Researcher: The target is a type II toxin-antitoxin system HicA family toxin from Bacillota: MSQWEKLLQSIRNNPKSVRYDELDKVLRNTGFERKQSGKGSSHYRYVLGTDQIVVPRHGNHVKEVYVKQVIEILSQKGWI

The starting nanobody, numbered sequentially, is: EVQLVESGGGLVQAGGSLRLSCVASGITDELGNLAWYRQPPGNERDWVATINPEKTNYADSVKGRFTVSRDNAKNTLYLQMNSLEPEDTATYYCWDPDRLIWGQGTLVTVSS

Predicted complex (target, then binder):
């Protein structure tokens, strides 16, 4: 099992304690591209085809509700 | 160094079929997760299908028409595309998420 797959399993198992850089890595490993946000924004936008995910950063972490949204999308695409 | 090379693209009439190949070179261990993506002209790259050791998933727009398979002895991933429509026109890419590499792509053009 590769390191990013272990990270994805960890995120799925504990979505309440997820760092932004961990979620960013998983999104990039599954083909999403981070797009430029507006100046001063703590919101990051990820795009794959017609799918768009906005990830609000809260310090070094991401709130559980947004982590679960990412998990659902990755599950629908067969990554988990 | 691992490289992915796609082939099998070309011009085909609507309703036709094509089989794409993605050959992975430089692999010293088994293939893990792999995926097919496509980029229609003037649009963003989009997900088509994912294959891993346990399952295969397809985008809704291709379910029932496209089939992914692999030949581990040849380190090759296949995409069988049937009932092609003009909307399937795109450059098709193979993606290795473990190594973060894309192939160069193979162009499929479906004419009506």
């Amino acid at each position: 099992m590769s390191q990013w797959e272990k990270l994805l399993q960890s995120i799925r198992n504990n979505p309440k304690s997820v760092r932004y850089d961990e979620l960013d890595k998983v999104l990039r490993n599954t083909g999403f591209e981070r797009k430029q946000s507006g100046k001063g924004s703590s919101h990051y936008r990820y795009v794959l085809g017609t799918d768009q995910i906005v990830v609000p950063r809260h310090g070094n972490h991401v709130k559980e509700v947004y982590v679960k949204q990412v998990i659902e999308i990755l599950s629908q695409k067969g990554w988990i | 160094e691992v490289q992915l090379v796609e082939s099998g693209g070309g011009l085909v009439q609507a309703g036709g079929s094509l089989r794409l190949s993605c050959v992975a070179s430089g692999i010293t261990d088994e293939l893990g997760n792999l995926a097919w993506y496509r980029q229609p002209p003037g649009n963003e790259r989009d997900w088509v299908a994912t294959i891993n050791p346990e399952k295969t998933n397809y985008a809704d727009s291709v379910k029932g028409r496209f089939t992914v398979s692999r030949d581990n002895a040849k380190n090759t991933l296949y995409l069988q595309m049937n009932s092609l429509e003009p909307e399937d026109t795109a450059t098709y890419y193979c993606w290795d998420p473990d190594r973060l590499i894309w192939g160069q792509g193979t162009l499929v053009t479906v004419s009506s």

Modeller: All structures here are computed, and each mutation's effect on binding is predicted rather than measured.

Researcher: What happens with phenylalanine in place of Pro97 and leucine in place of Asp98, both in the nanobody's CDR3?

Modeller: Pro97 touches the target's Trp4, Asn29 and Trp79, while Asp98 hydrogen-bonds to Ser2 and Trp4 near the negative Glu5. The pair is expected to help, and this variant becomes the parent. Phe97 lies against the target's Trp4, Leu8 and Trp79, with a backbone hydrogen bond to Trp4, and Leu98 rests on Glu5. Better hydrophobic coverage and less charge repulsion may both contribute.

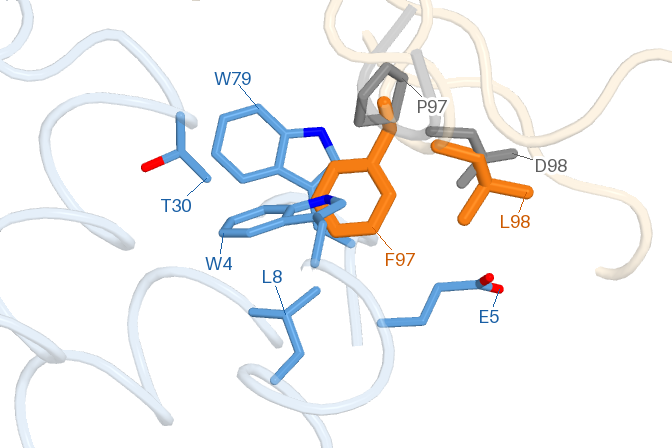
Phe97 and Leu98 near the target's Trp4, Glu5, Leu8 and Trp79, with old side chains gray, new ones orange and target residues blue. Throughout, dashed lines are the polar contacts of just the one model drawn; some don't hold up in repeat predictions, and the text doesn't count them.

Researcher: What about glutamate in place of Phe97 and phenylalanine in place of Leu98?

Modeller: That changes the contacts just described, on the target's Trp4, Glu5, Leu8 and Trp79. Computed binding goes down sharply, with no reliable pose. A charge among hydrophobic side chains is probably costly, although Phe98 could share the blame.

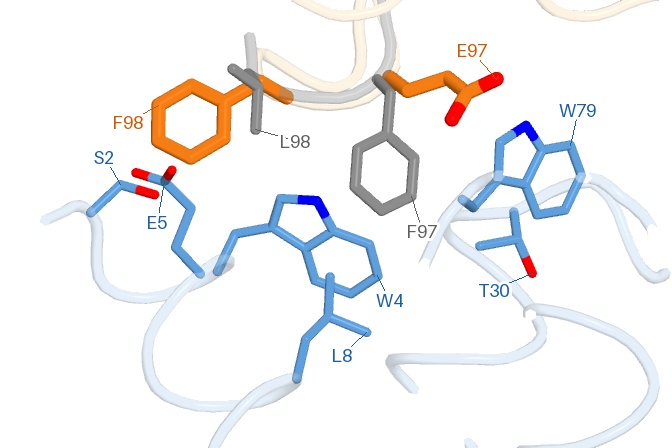
Glu97 and Phe98 overlaid on the parent's pose, near the target's Trp4, Glu5 and Trp79.

Researcher: And arginine in place of Asn33, in CDR1?

Modeller: Asn33 only grazes the target's Gly78 and Trp79. Predicted affinity increases, so Arg33 is carried forward. It hydrogen-bonds to the backbone of Trp79, which its greater length presumably brings within reach.

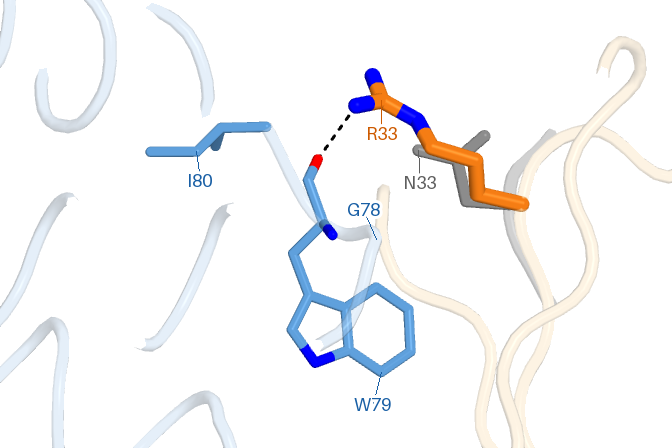
Arg33 beside the target's Gly78, Trp79 and Ile80.

Researcher: In CDR2, how do alanine in place of Thr50 and isoleucine in place of Thr56 fare?

Modeller: Thr50 hydrogen-bonds to the target's Lys77 backbone and touches Gly78 and Trp79, whereas Thr56 has no lasting contact. This variant ranks lower. Ala50 keeps only the Trp79 contact, Ile56 stays clear of the target, and the nanobody's Asn57 loses a hydrogen bond to the target's Gln76 backbone. The missing hydroxyl at 50 is a likely cause.

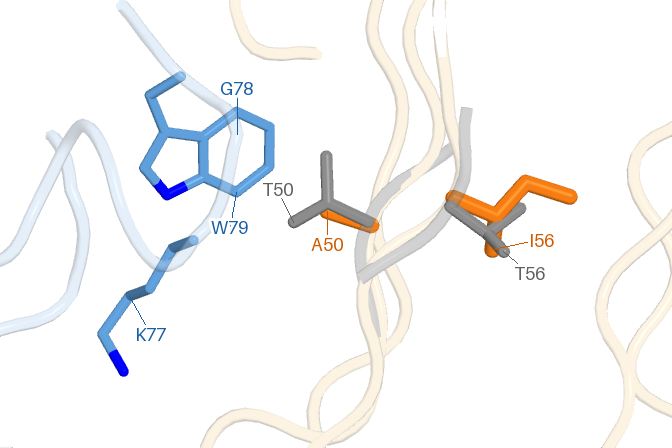
The Ala50 and Ile56 mutations, with the target's Lys77, Gly78 and Trp79.

Researcher: Suppose we put leucine in place of Thr50 and threonine in place of Asn52?

Modeller: Thr50 has that same bond to the target's Lys77, and Asn52 brushes Gly78. The result is a large predicted loss, without a trustworthy pose. Leucine lacks a hydroxyl and may crowd the site, but its effect cannot be separated from that of Thr52.

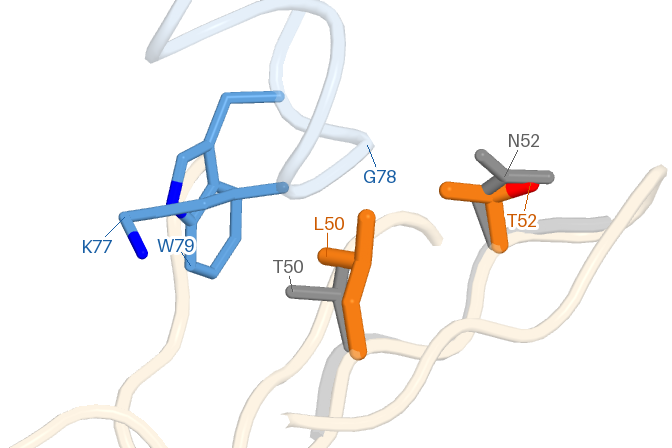
Leu50 and Thr52 overlaid on the parent's pose, by the target's Lys77, Gly78 and Trp79.

Researcher: What about isoleucine in place of Thr56 together with phenylalanine in place of Trp95?

Modeller: Thr56 is off the interface, while Trp95 in CDR3 sits against the target's Thr30 and Trp79. Computed binding goes up, making this the parent. Ile56 makes no stable contact and Phe95 just skims the target's Asn29, but the nanobody's Phe97 now reaches Thr30, and its Glu44 reaches Val47. The smaller ring may let neighbors settle closer, though neither mutation is isolated.

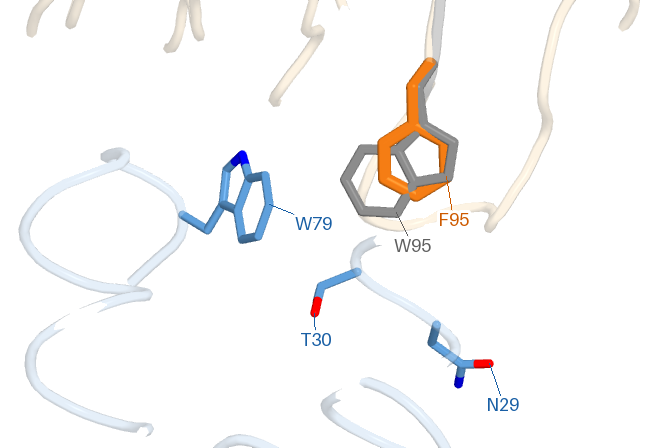
Phe95 with the target's Asn29, Thr30 and Trp79.

Researcher: And proline in place of Lys55?

Modeller: This CDR2 lysine has no persistent target contact in the parent. Predicted affinity decreases steeply, and the pose becomes uncertain. Lost contacts do not explain it; proline's rigid backbone may distort the loop.

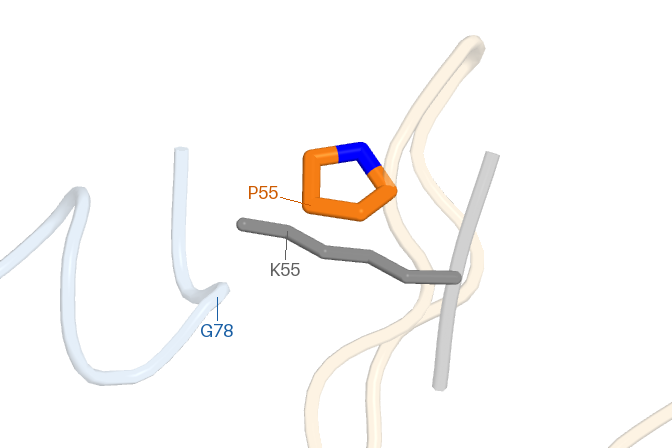
Pro55 shown with the target's Gly78.

Researcher: How about serine in place of Asn52 and isoleucine in place of Phe97?

Modeller: Asn52 now hydrogen-bonds to the target's Gly78 backbone, and Phe97 spans Trp4, Leu8, Thr30 and Trp79. The variant ranks much lower. Ser52 loses its hold, while Ile97 keeps Thr30 and Trp79 but loses Leu8 and Trp4, including the backbone bond. Either shorter side chain may lack the necessary reach.

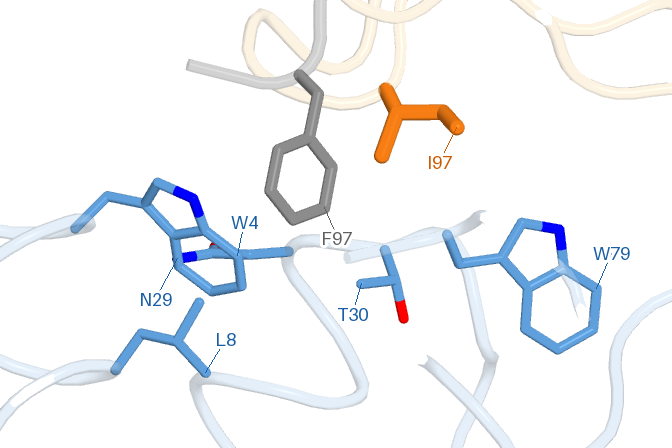
Ile97 among the target's Trp4, Leu8, Thr30 and Trp79.

Researcher: What does glutamate in place of Leu100 do?

Modeller: Leu100, in CDR3, rests against the target's Trp4 and Asn29. The mutation is expected to hurt badly, and no dependable pose emerges. Pressing a carboxylate against tryptophan probably costs hydration while giving up hydrophobic contact.

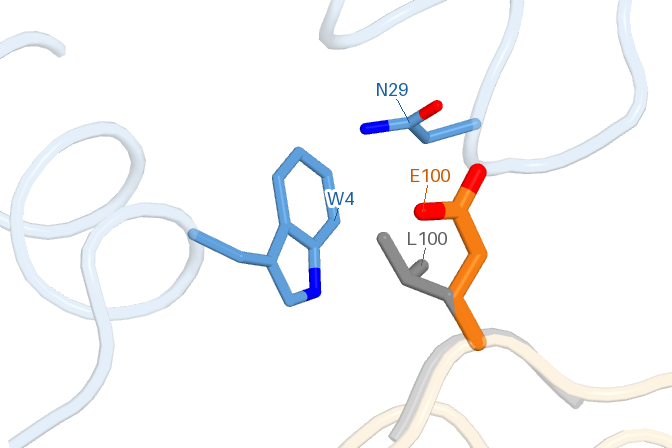
Glu100 overlaid on the parent's pose, beside the target's Trp4 and Asn29.

Researcher: And methionine in place of Phe97 with proline in place of Leu100?

Modeller: Both parent residues touch the target's Trp4, among their other contacts. This is a heavy predicted loss. Met97 still touches Trp4, Leu8 and Trp79 but loses Thr30 and the backbone bond, and Pro100 retains only Asn29. Proline may both uncover Trp4 and bend CDR3, though the mutations come together.

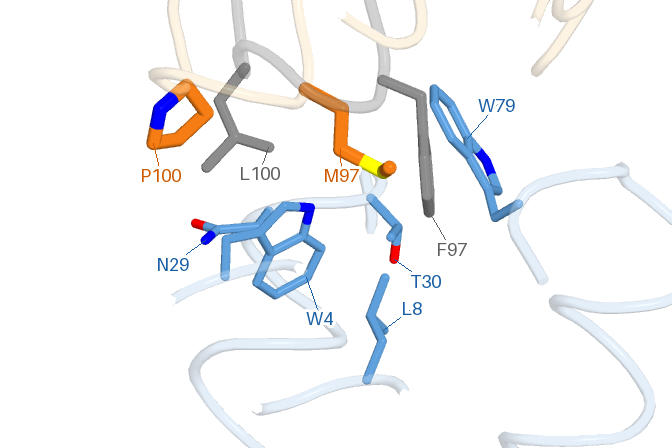
Met97 and Pro100 near the target's Trp4, Leu8, Asn29 and Trp79.

Researcher: What if we have asparagine in place of Arg33 and histidine in place of Phe97?

Modeller: Arg33 lies against the target's Trp79 and bonds to its backbone, and Phe97 covers the hydrophobic patch beside it. Computed binding goes down a long way, leaving the pose unresolved. Asparagine undoes an earlier predicted gain, and histidine is probably too polar for that patch.

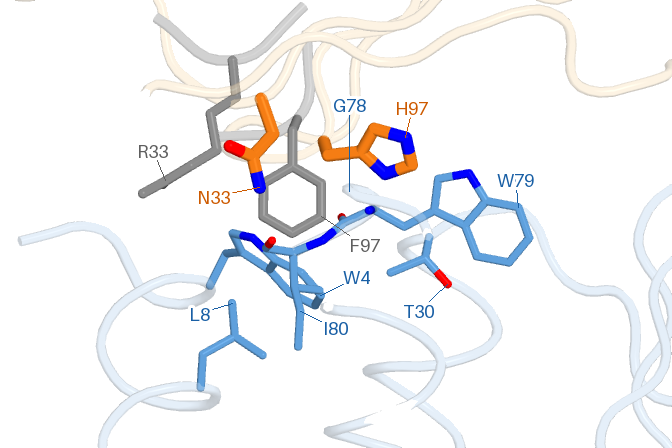
Asn33 and His97 with the target's Trp4, Leu8, Gly78 and Trp79.

Researcher: What about serine in place of Thr50 and methionine in place of Phe97?

Modeller: Thr50 hydrogen-bonds to the target's Lys77 backbone and to Trp79, while Phe97 sits as before. The pair gives a predicted gain and becomes the parent. Ser50 keeps the Lys77 bond, and Met97 keeps the Trp4 backbone bond and the Trp79 contact. The nanobody's Arg45 adds a bond to the target's Gly31 backbone, but that also appears in the Pro100 variant, so the contacts do not clearly explain the gain. Methionine's tolerance here points toward proline as the earlier problem.

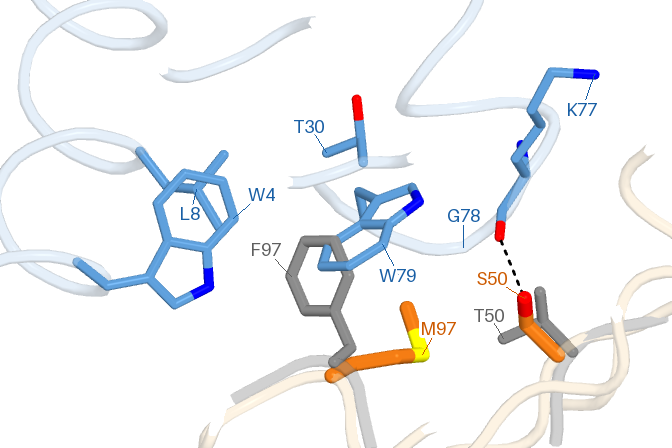
Ser50 and Met97 near the target's Trp4, Lys77 and Trp79.

Researcher: And tryptophan in place of Asn57 with phenylalanine in place of Leu98?

Modeller: Asn57, in CDR2, touches the target's Lys77, and Leu98 touches Glu5. Predicted affinity is about the same, so the parent stays. Both contacts persist, and Trp57 adds Gly78. These positions seem to have room for rings, which also makes Glu97 the likelier culprit in the earlier Phe98 variant.

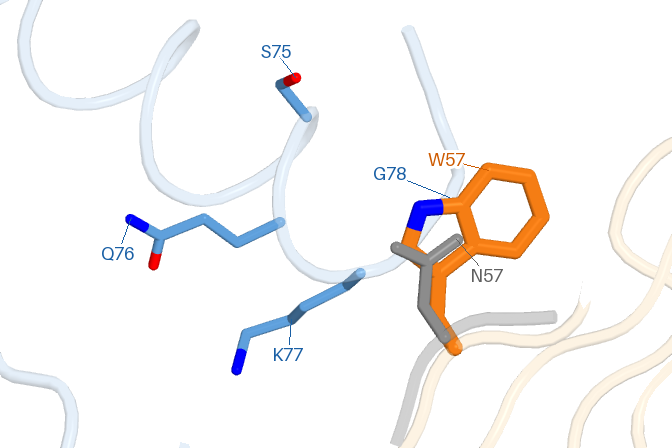
Trp57 beside the target's Gln76, Lys77 and Gly78.

Researcher: How do tryptophan in place of Arg33 and tyrosine in place of Met97 fare?

Modeller: Arg33 now bonds to the target's backbone at Gly78 and Trp79, and Met97 links Trp4 and Trp79. The variant ranks far lower and has no convincing pose. Tryptophan probably cannot reproduce arginine's hydrogen bonds, and tyrosine may push a hydroxyl into the hydrophobic patch.

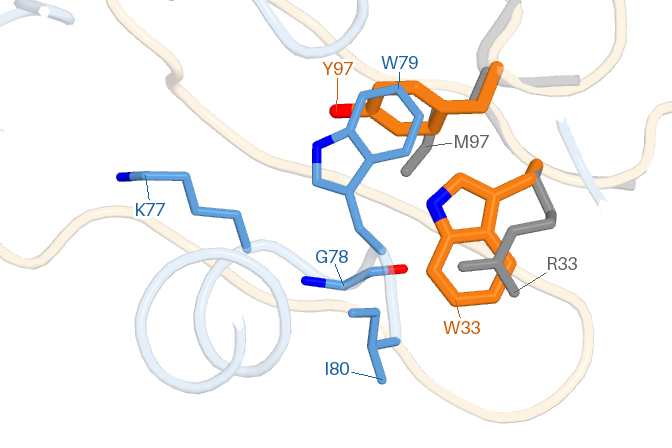
Trp33 and Tyr97 overlaid on the parent's pose, near the target's Gly78, Trp79 and Ile80.

Researcher: What about valine in place of Arg33 and serine in place of Asn57?

Modeller: Those parent residues hold the target's stretch from Lys77 to Trp79. Predicted affinity decreases greatly, and the pose is unreliable. Valine's side chain cannot hydrogen-bond, a plausible cause, although Ser57 may contribute.

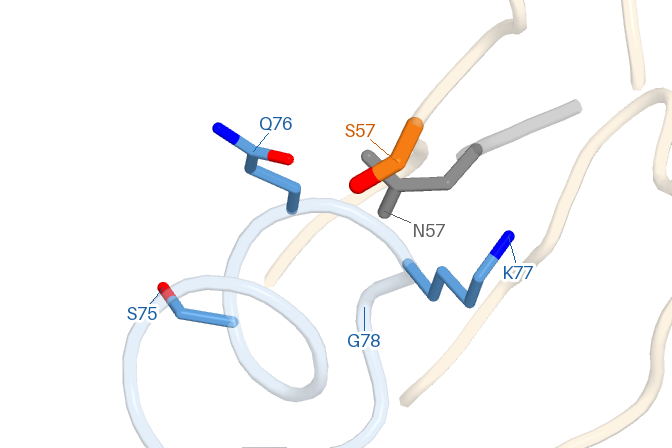
Ser57 with the target's Gln76, Lys77 and Gly78.

Researcher: And methionine in place of Asn57 with tryptophan in place of Phe95?

Modeller: Asn57 touches the target's Lys77, and Phe95 now touches Trp79. The pair is expected to hurt considerably. Met57 adds Gly78 and Trp95 adds Thr30, but the nanobody's Arg45 loses its bond to the target's Gly31. Since position 57 accepts bulk in another variant, the larger ring at 95 is the likelier cause.

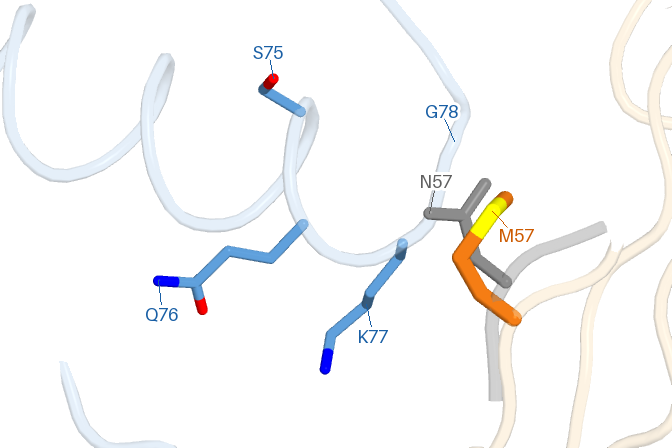
Met57 beside the target's Gln76, Lys77 and Gly78.

Researcher: Which design comes out best?

Modeller: The one carrying Arg33, Ser50, Ile56, Phe95, Met97 and Leu98. It ranks far higher than the start, with a confidently predicted interface: EVQLVESGGGLVQAGGSLRLSCVASGITDELGRLAWYRQPPGNERDWVASINPEKINYADSVKGRFTVSRDNAKNTLYLQMNSLEPEDTATYYCFDMLRLIWGQGTLVTVSS

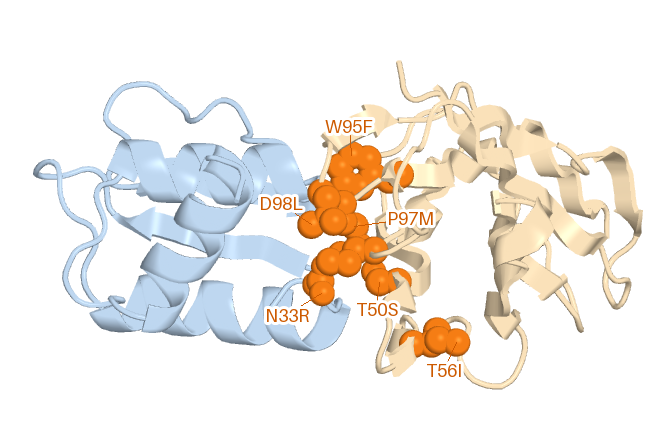
The final complex, with the target pale blue, the nanobody pale orange and the mutated side chains as orange spheres.

Researcher: What does this target want from a binder?

Modeller: The predictions favor hydrophobic cover for the target's Trp4 and Trp79: methionine or phenylalanine at nanobody position 97, leucine at 100 and probably phenylalanine at 95. Position 98 appears to suit an uncharged residue against the target's Glu5.

They also favor hydrogen bonds to the target's backbone from Lys77 to Trp79, supplied by arginine at 33 and a small hydroxyl side chain at 50. The nanobody's unmutated framework residues Tyr37, Glu44, Arg45, Asp46 and Trp47 add contacts around the target's Thr30, Lys35, Leu48 and Gly49.

The predictions argue against acidic residues near the target's Trp4, proline at nanobody positions 55 or 100, and replacing Arg33. Variants that change Asn52 also rank much lower, though always alongside another mutation.